Engineer: One glutamate on a strand of the target meets several binder side chains at once in the starting design. The target is an HK97 gp10 family phage protein from the Bacillus cereus group.

Its sequence: MFTVTTNARKIEQLFRRIATDMEDKGKELIQDVSKEGLRSAVKETPKDTGTLQRGWQLKPLRKVNGEIIGGYGNNVEYMMAVNYGWLAYGKGAFHTGYYMIEKSDAAMRVYSQKRMKKLIKEVIG

The starting minibinder, 68 residues long: QPGLWVFLRFAIVDGYAVLLTSTRNDDDDDDDDRRIFFAAPIFGDDDDDDEDVSDRVFRRYRRRLRRQ

This is the structural model for those sequences.
């Protein structure tokens, strides 16, 4: 009985440590993957004025309902049109989108797989 | 809000570490555009590591959201 009680305490302490480590490493993961997305989006943004490139920013980390939330974005009002395409001056003049978000998504997918595997190894061993 | 945003979420779902993405504001009532980026088992090897793992984990994640 005593030995069983002592082992239950050790197991409980181990799971608490794992939960704390997963949260800390999850914050790092979100920041690093968000930064990779931001880097790619800036790279893919048209370079004609600089206003578009200066609009990119990281979203501050938040914890909501046990989830760690981050990301990146651009608050320039017409950025959606730049990404997906828009009608220019004159009839029939359509401008093909730059697809910064989609290209960034691809870069983040590759990067996140590497970082997630590292995260789990660092927590579990 | 104006502009274009990409949100990343990290969650633990039934022994999996899960990374999700969406383009909607995180306080929107509509969460339908959340997608799994990557999911990996936290403990041991899972013999269910076939192509359906992401779908199964995502369905459990969505079910948890509805209960909130």

Analyst: That is the target's Glu67. The binder's first strand pairs with the target strand running from Ile68 to Asn74, while its third strand lies against a target helix. All structures and binding outcomes here are computed predictions, not measurements.

Engineer: How does the binder fare with Gly3Arg+Leu8Ala+Phe37Ala?

Analyst: It is predicted to bind worse than the starting design. Arg3 reaches the target's Asn75, but Ala8 loses the packing on target Val33 and Ser34. Ala37 keeps only target Arg109, giving up Asp105 and Met108. Lost nonpolar contact is a plausible cause, though no mutation is isolated.

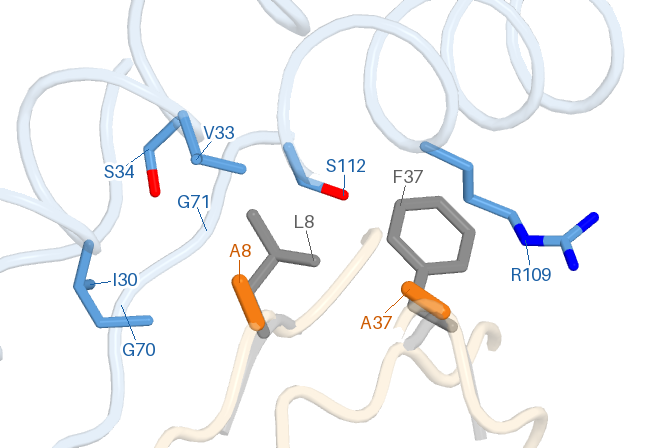
Leu8Ala and Phe37Ala near target Val33, Ser34 and Arg109, with old side chains gray, new ones orange and target residues blue. Throughout, dashed lines are the polar contacts of just the one model drawn; the description keeps to bonds found in a majority of the models.

Engineer: What about Trp5Tyr+Phe37Leu?

Analyst: Binding is predicted to be better, so this becomes the incumbent, the design later variants build on. On the first strand, Tyr5 trades the target's Gln57 and Tyr72 for Asn75. Leu37 leaves target Asp105, stays on Met108 and Arg109, and adds a backbone hydrogen bond to the latter. A smaller, still hydrophobic side chain may sit more easily against that helix.

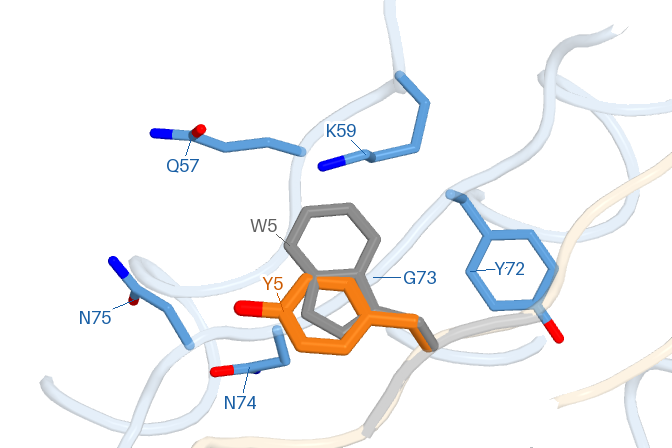
Trp5Tyr with target Gln57, Lys59, Tyr72 and Asn75.

Engineer: And Thr23Val+Phe38Val+Val57Ala?

Analyst: This variant is predicted to bind better, and all three mutations carry forward. On the second strand, Val23 packs against the target's Ile101, which threonine only grazed; replacing a hydroxyl with a methyl should suit that nonpolar neighbor. Val38 keeps target Gln113 and Met116 and adds Ser112. Position 57, in the binder's helix, has no lasting contact either way.

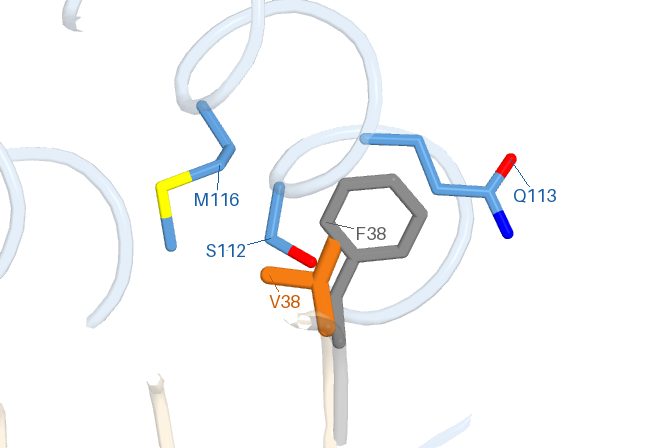
Phe38Val with target Ser112, Gln113 and Met116.

Engineer: What does Asp31Val+Ile36Leu do?

Analyst: Predicted binding is about the same, so the incumbent stays. Loop position 31 remains off the target. Position 36 hydrogen-bonds to the target's Arg109 through its backbone, which either side chain allows.

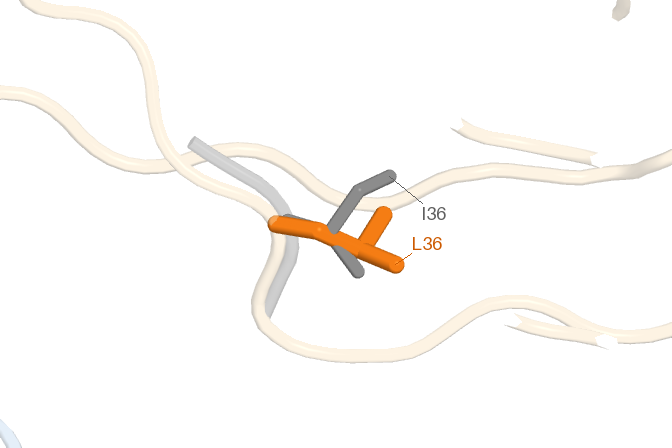
Ile36Leu, with no target residue close enough to draw.

Engineer: How about Leu4Asn+Leu37Phe?

Analyst: The pair is predicted to bind worse. Asn4 keeps the backbone bond to the target's Asn74 and touches Met79 and Met80, but loses Asn83 and Ile101. A polar amide probably suits this greasy patch poorly. Phe37 regains target Asp105, yet undoes part of an earlier improvement, so either mutation could be responsible.

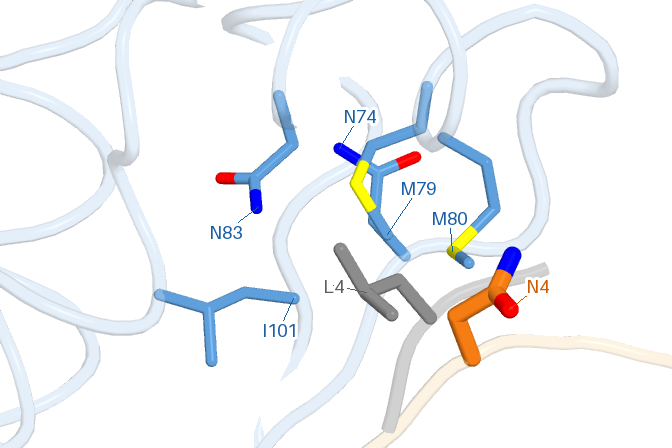
Leu4Asn with target Asn74, Met79, Met80, Asn83 and Ile101.

Engineer: What happens with Gly3Phe+Thr21Ser+Arg64Leu?

Analyst: Worse binding is predicted. Phe3 gains packing on the target's Asn75 and Glu77, and Ser21 hydrogen-bonds to target Asp105. However, Leu64 cannot make the salt bridge that arginine sent from the binder's helix to target Glu67. That loss may outweigh the gains, as may losing glycine's flexibility.

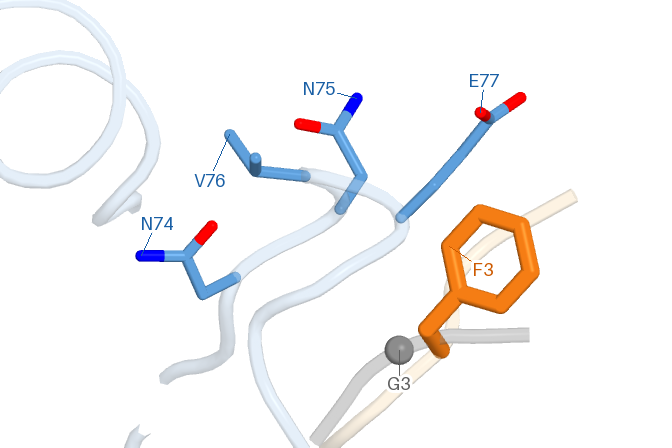
Gly3Phe with target Asn74, Asn75, Val76 and Glu77.

Engineer: And Arg35His+Ile42Tyr?

Analyst: That combination is predicted to bind worse than the incumbent. On the third strand, His35 replaces a salt bridge to the target's Asp105 with a hydrogen bond to Arg109. Tyr42 touches target Met22 and Ile124 as isoleucine did, but the neighboring binder Phe43 loses Ile124. Both the missing charge and the bulkier loop residue are suspects.

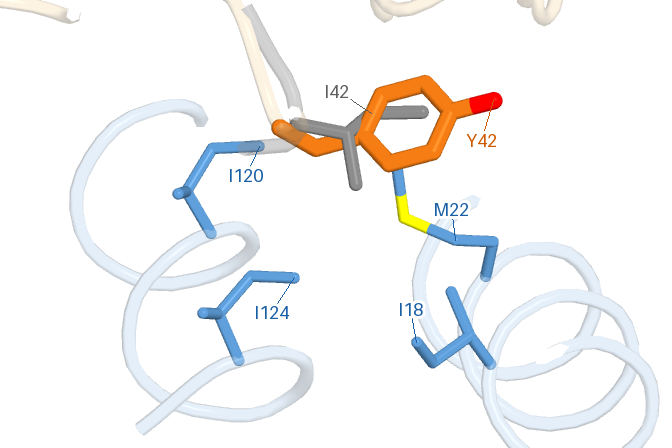
Ile42Tyr with target Ile18, Met22, Ile120 and Ile124.

Engineer: Where does Phe10Ala+Arg64Glu land?

Analyst: It is expected to bind worse. Phe10 fills a hydrophobic pocket lined by the target's Gly26, Leu29, Ile30, Ile68, Met116 and Leu119, whereas alanine packs only on Ile30. Glu64 also forfeits the salt bridge to target Glu67, whose charge it now shares. Both changes look costly.

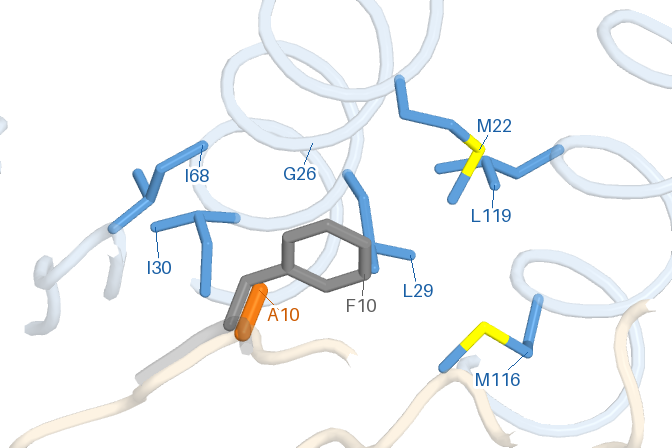
Phe10Ala with target Leu29, Ile30, Ile68, Met116 and Leu119.

Engineer: What of Leu37Met+Val38Ile?

Analyst: The prediction is essentially unchanged, and neither is kept. Met37 still lies on the target's Met108 and Arg109, and Ile38 on Ser112, Gln113 and Met116. This helix face seems to accept similar nonaromatic, hydrophobic side chains.

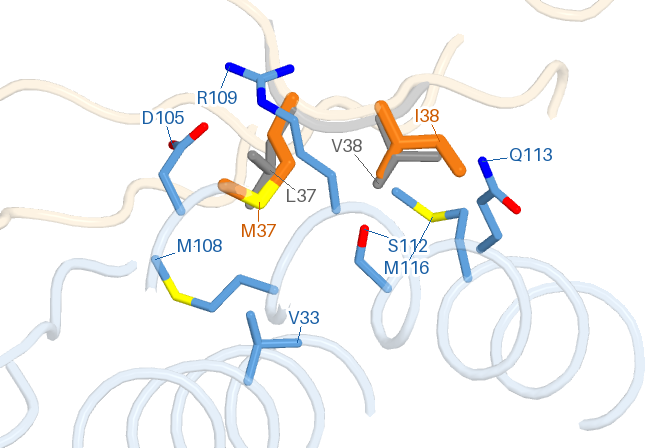
Leu37Met and Val38Ile with target Met108, Arg109, Ser112, Gln113 and Met116.

Engineer: How does Arg35Tyr+Tyr61Ala compare?

Analyst: Predicted binding is worse. Tyr35 offers the target's Asp105 a hydrogen bond in place of a salt bridge. Ala61, in the helix, loses tyrosine's hydrogen bond and packing with target Glu67, and binder Arg64 loses its bridge there too. The tyrosine may help hold that polar cluster together.

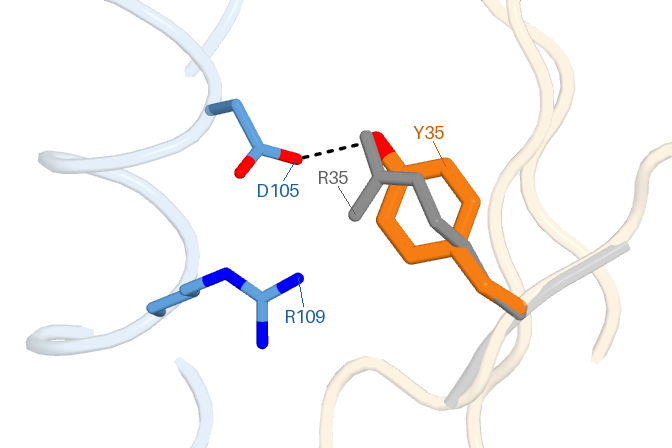
Arg35Tyr with target Asp105 and Arg109.

Engineer: And Arg34Glu+Ile36Arg?

Analyst: This variant is predicted to bind worse. Loop residue Arg34 only brushes the target's Glu67, and glutamate makes no lasting contact. Arg36 keeps the backbone bond to target Arg109, while binder Leu37 slips off Met108. Each new charge matches that of a nearby target residue, so repulsion is possible, though the contacts do not establish it.

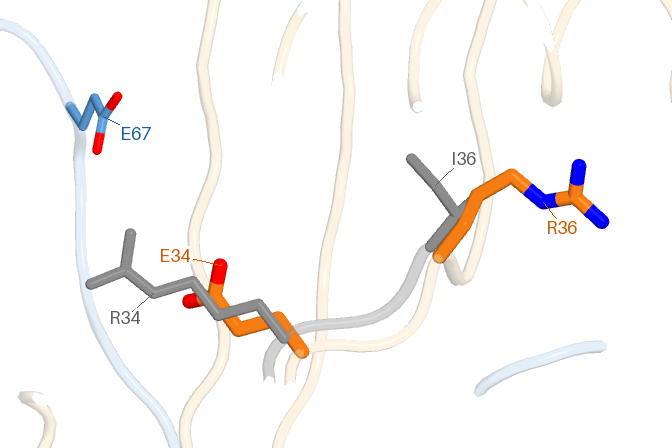
Ile36Arg and Arg34Glu with target Glu67.

Engineer: What comes of Val23Arg+Pro41Phe?

Analyst: Predicted binding hardly moves, and the incumbent stands. Arg23 keeps the target's Ile101, hydrogen-bonds to Tyr84 and forms salt bridges with Glu102 and Asp105. Phe41 loses proline's faint touch on target Ile120, and the bridge from binder Asp27 to target Lys59 disappears. The gains may be offset by these losses, or by the cost of stripping water from charged groups.

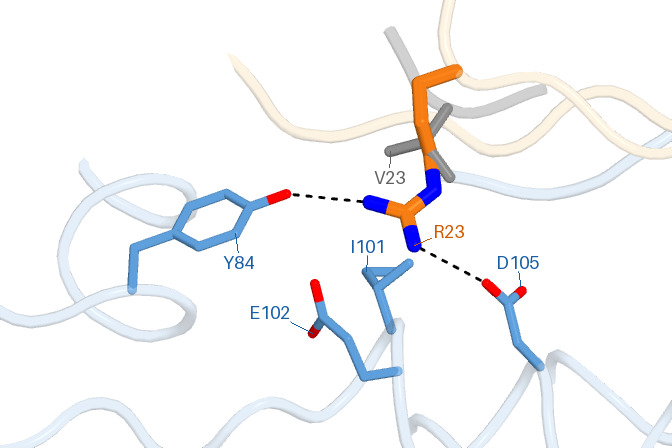
Val23Arg with target Tyr84, Ile101, Glu102 and Asp105.

Engineer: What about Leu4Met+Val6Arg?

Analyst: It comes out about level in predicted binding, so it is not adopted. Met4 keeps leucine's contacts and adds the target's Met80 and Tyr84. Arg6 preserves strand pairing with target Tyr72 and bridges to Asp105, but binder Val23 loses target Ile101. The extra contacts bring no net advantage.

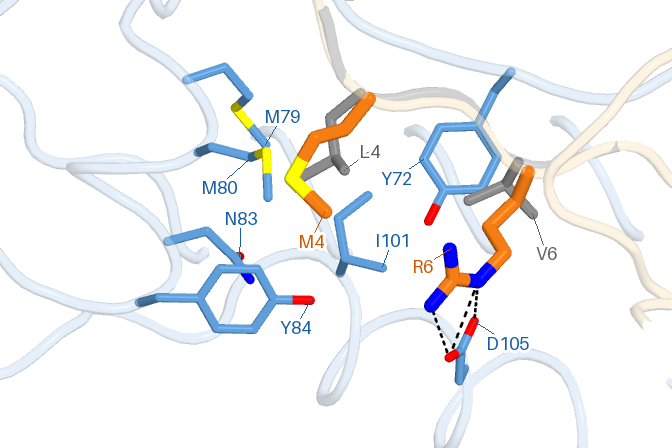
Leu4Met and Val6Arg with target Tyr72, Met79, Met80, Tyr84, Ile101 and Asp105.

Engineer: And Asp29Pro+Ile36Leu?

Analyst: This one is predicted to bind better and becomes the incumbent. Pro29 only skims the target's Arg62, much as aspartate did, and Leu36 retains the backbone bond to target Arg109, so contacts do not explain the gain. Ile36Leu made no difference alongside Asp31Val, which hints that proline helps by stiffening its loop, but neither mutation appears alone.

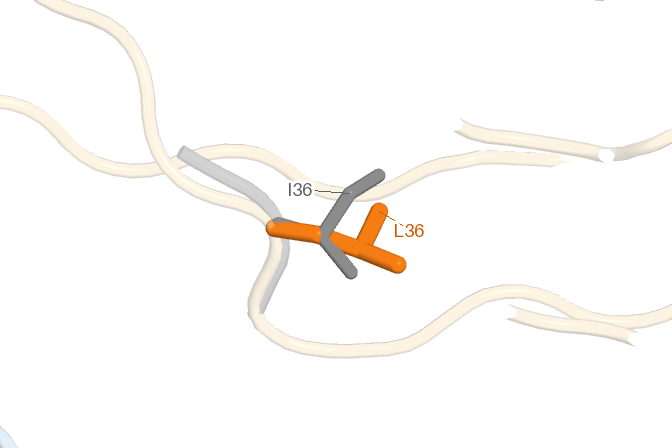
Ile36Leu, with no target residue near enough to show.

Engineer: How does Phe10Val+Tyr61Asp+Gln68Glu do?

Analyst: The prediction is for worse binding. Val10 reaches only Ile30 in the target's pocket and loses the backbone bond to Ile68. Asp61 gives up target Glu67, and Glu68 loses a slight touch on target Asn65. As with alanine, a small residue at position 10 probably leaves the pocket underfilled, though the added acids may also hurt.

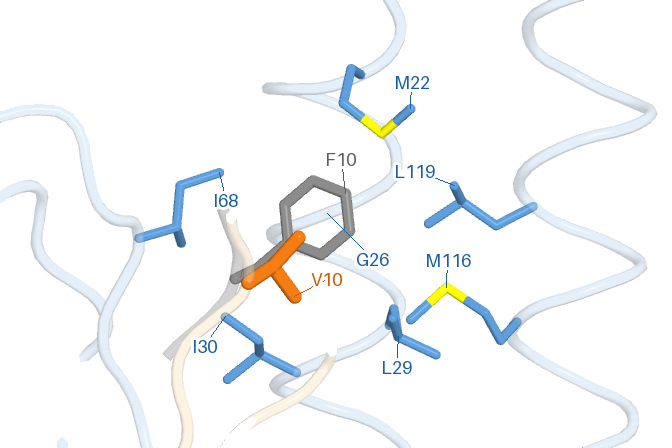
Phe10Val with target Leu29, Ile30, Ile68, Met116 and Leu119.

Engineer: What about Asp31Val+Ser54Val?

Analyst: It is predicted to bind worse. Neither position holds on to the target before or after, so their contacts give no explanation. Valine is a poor helix former and might unsettle the binder's helix at position 54.

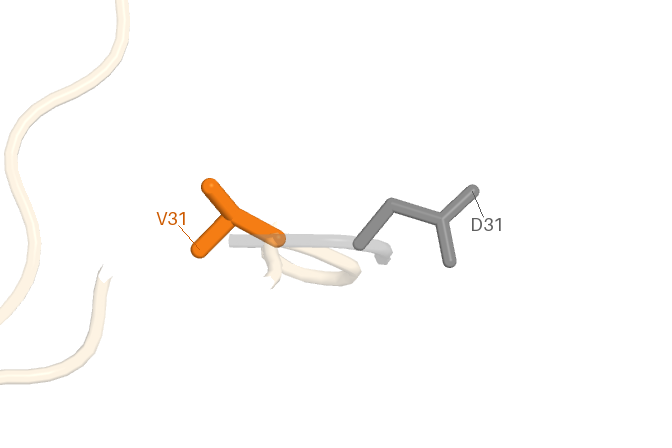
Asp31Val, with no target residue close enough to draw.

Engineer: And Ile12Val+Val18Leu?

Analyst: There is no real change in predicted binding, so the incumbent remains. Shortening position 12 on the first strand loosens its packing on the target's Met22. Leu18, on the second strand, only grazes target Met116, just as valine does.

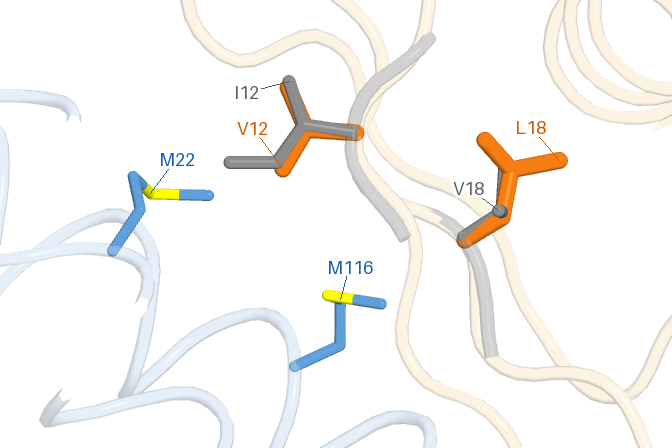
Ile12Val and Val18Leu with target Met22 and Met116.

Engineer: What does Ile12Val+Asp52Glu give?

Analyst: Much the same predicted binding, and it is not carried forward. Here Val12 does pack on the target's Met22, while helix position 52 stays away from the interface. Position 12 appears to tolerate either branched side chain.

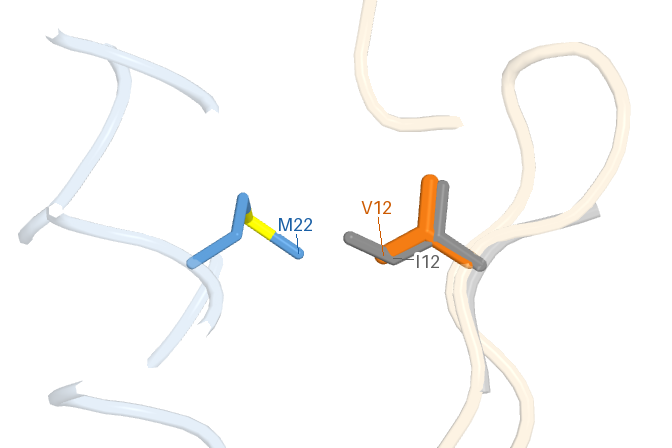
Ile12Val with target Met22.

Engineer: How about Leu8Pro+Leu36Asn+Gln68Arg?

Analyst: This variant is predicted to bind far worse. Pro8 loses the target's Ser34 but keeps Val33, Met108 and a backbone bond to Gly70. Asn36 retains its backbone bond to target Arg109, and Arg68 gains a hydrogen bond to target Asn65. These modest shifts hardly account for the drop. Proline lacks an amide hydrogen and fits strands badly, so it may distort the pairing strand, though it is not isolated.

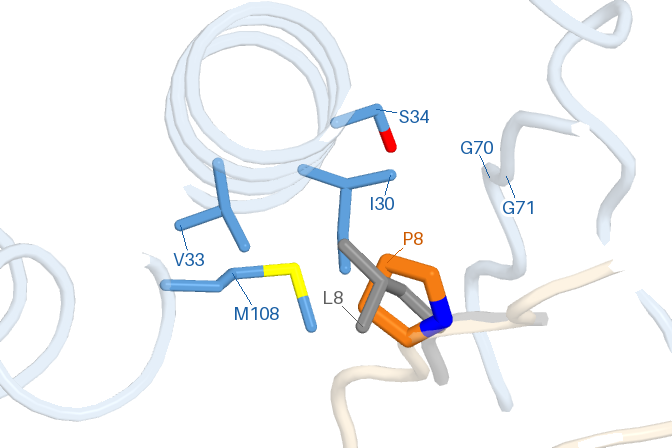
Leu8Pro with target Val33, Ser34, Gly70 and Met108.

Engineer: Which design is best overall?

Analyst: The one carrying Trp5Tyr+Thr23Val+Asp29Pro+Ile36Leu+Phe37Leu+Phe38Val+Val57Ala. It is predicted to bind far better than the start, with a confidently modelled interface.

Its sequence: QPGLYVFLRFAIVDGYAVLLTSVRNDDDPDDDDRRLLVAAPIFGDDDDDDEDVSDRAFRRYRRRLRRQ

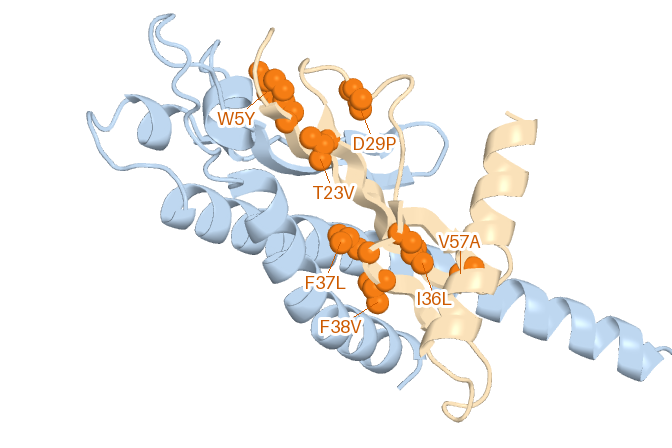
The whole final complex, target pale blue and binder pale orange, with side chains that differ from the start as orange spheres.

Engineer: So what does this target want from a binder?

Analyst: With the caution that the mutations all come in groups, the predictions favor an unbroken strand pairing binder positions 4, 6, 8 and 10 with the target's Asn74, Tyr72, Gly70 and Ile68. They favor leucine or methionine at 4, leucine at 8, and phenylalanine filling the pocket at 10. Against the target's helix, medium aliphatic side chains suit binder positions 37 and 38.

They also favor keeping binder Arg35 opposite target Asp105, and binder Tyr61 and Arg64 on target Glu67. Further salt bridges bring no evident predicted benefit. The changes to avoid are a polar residue at 4, proline at 8, small residues at 8 or 10, and acids facing the target's Glu67.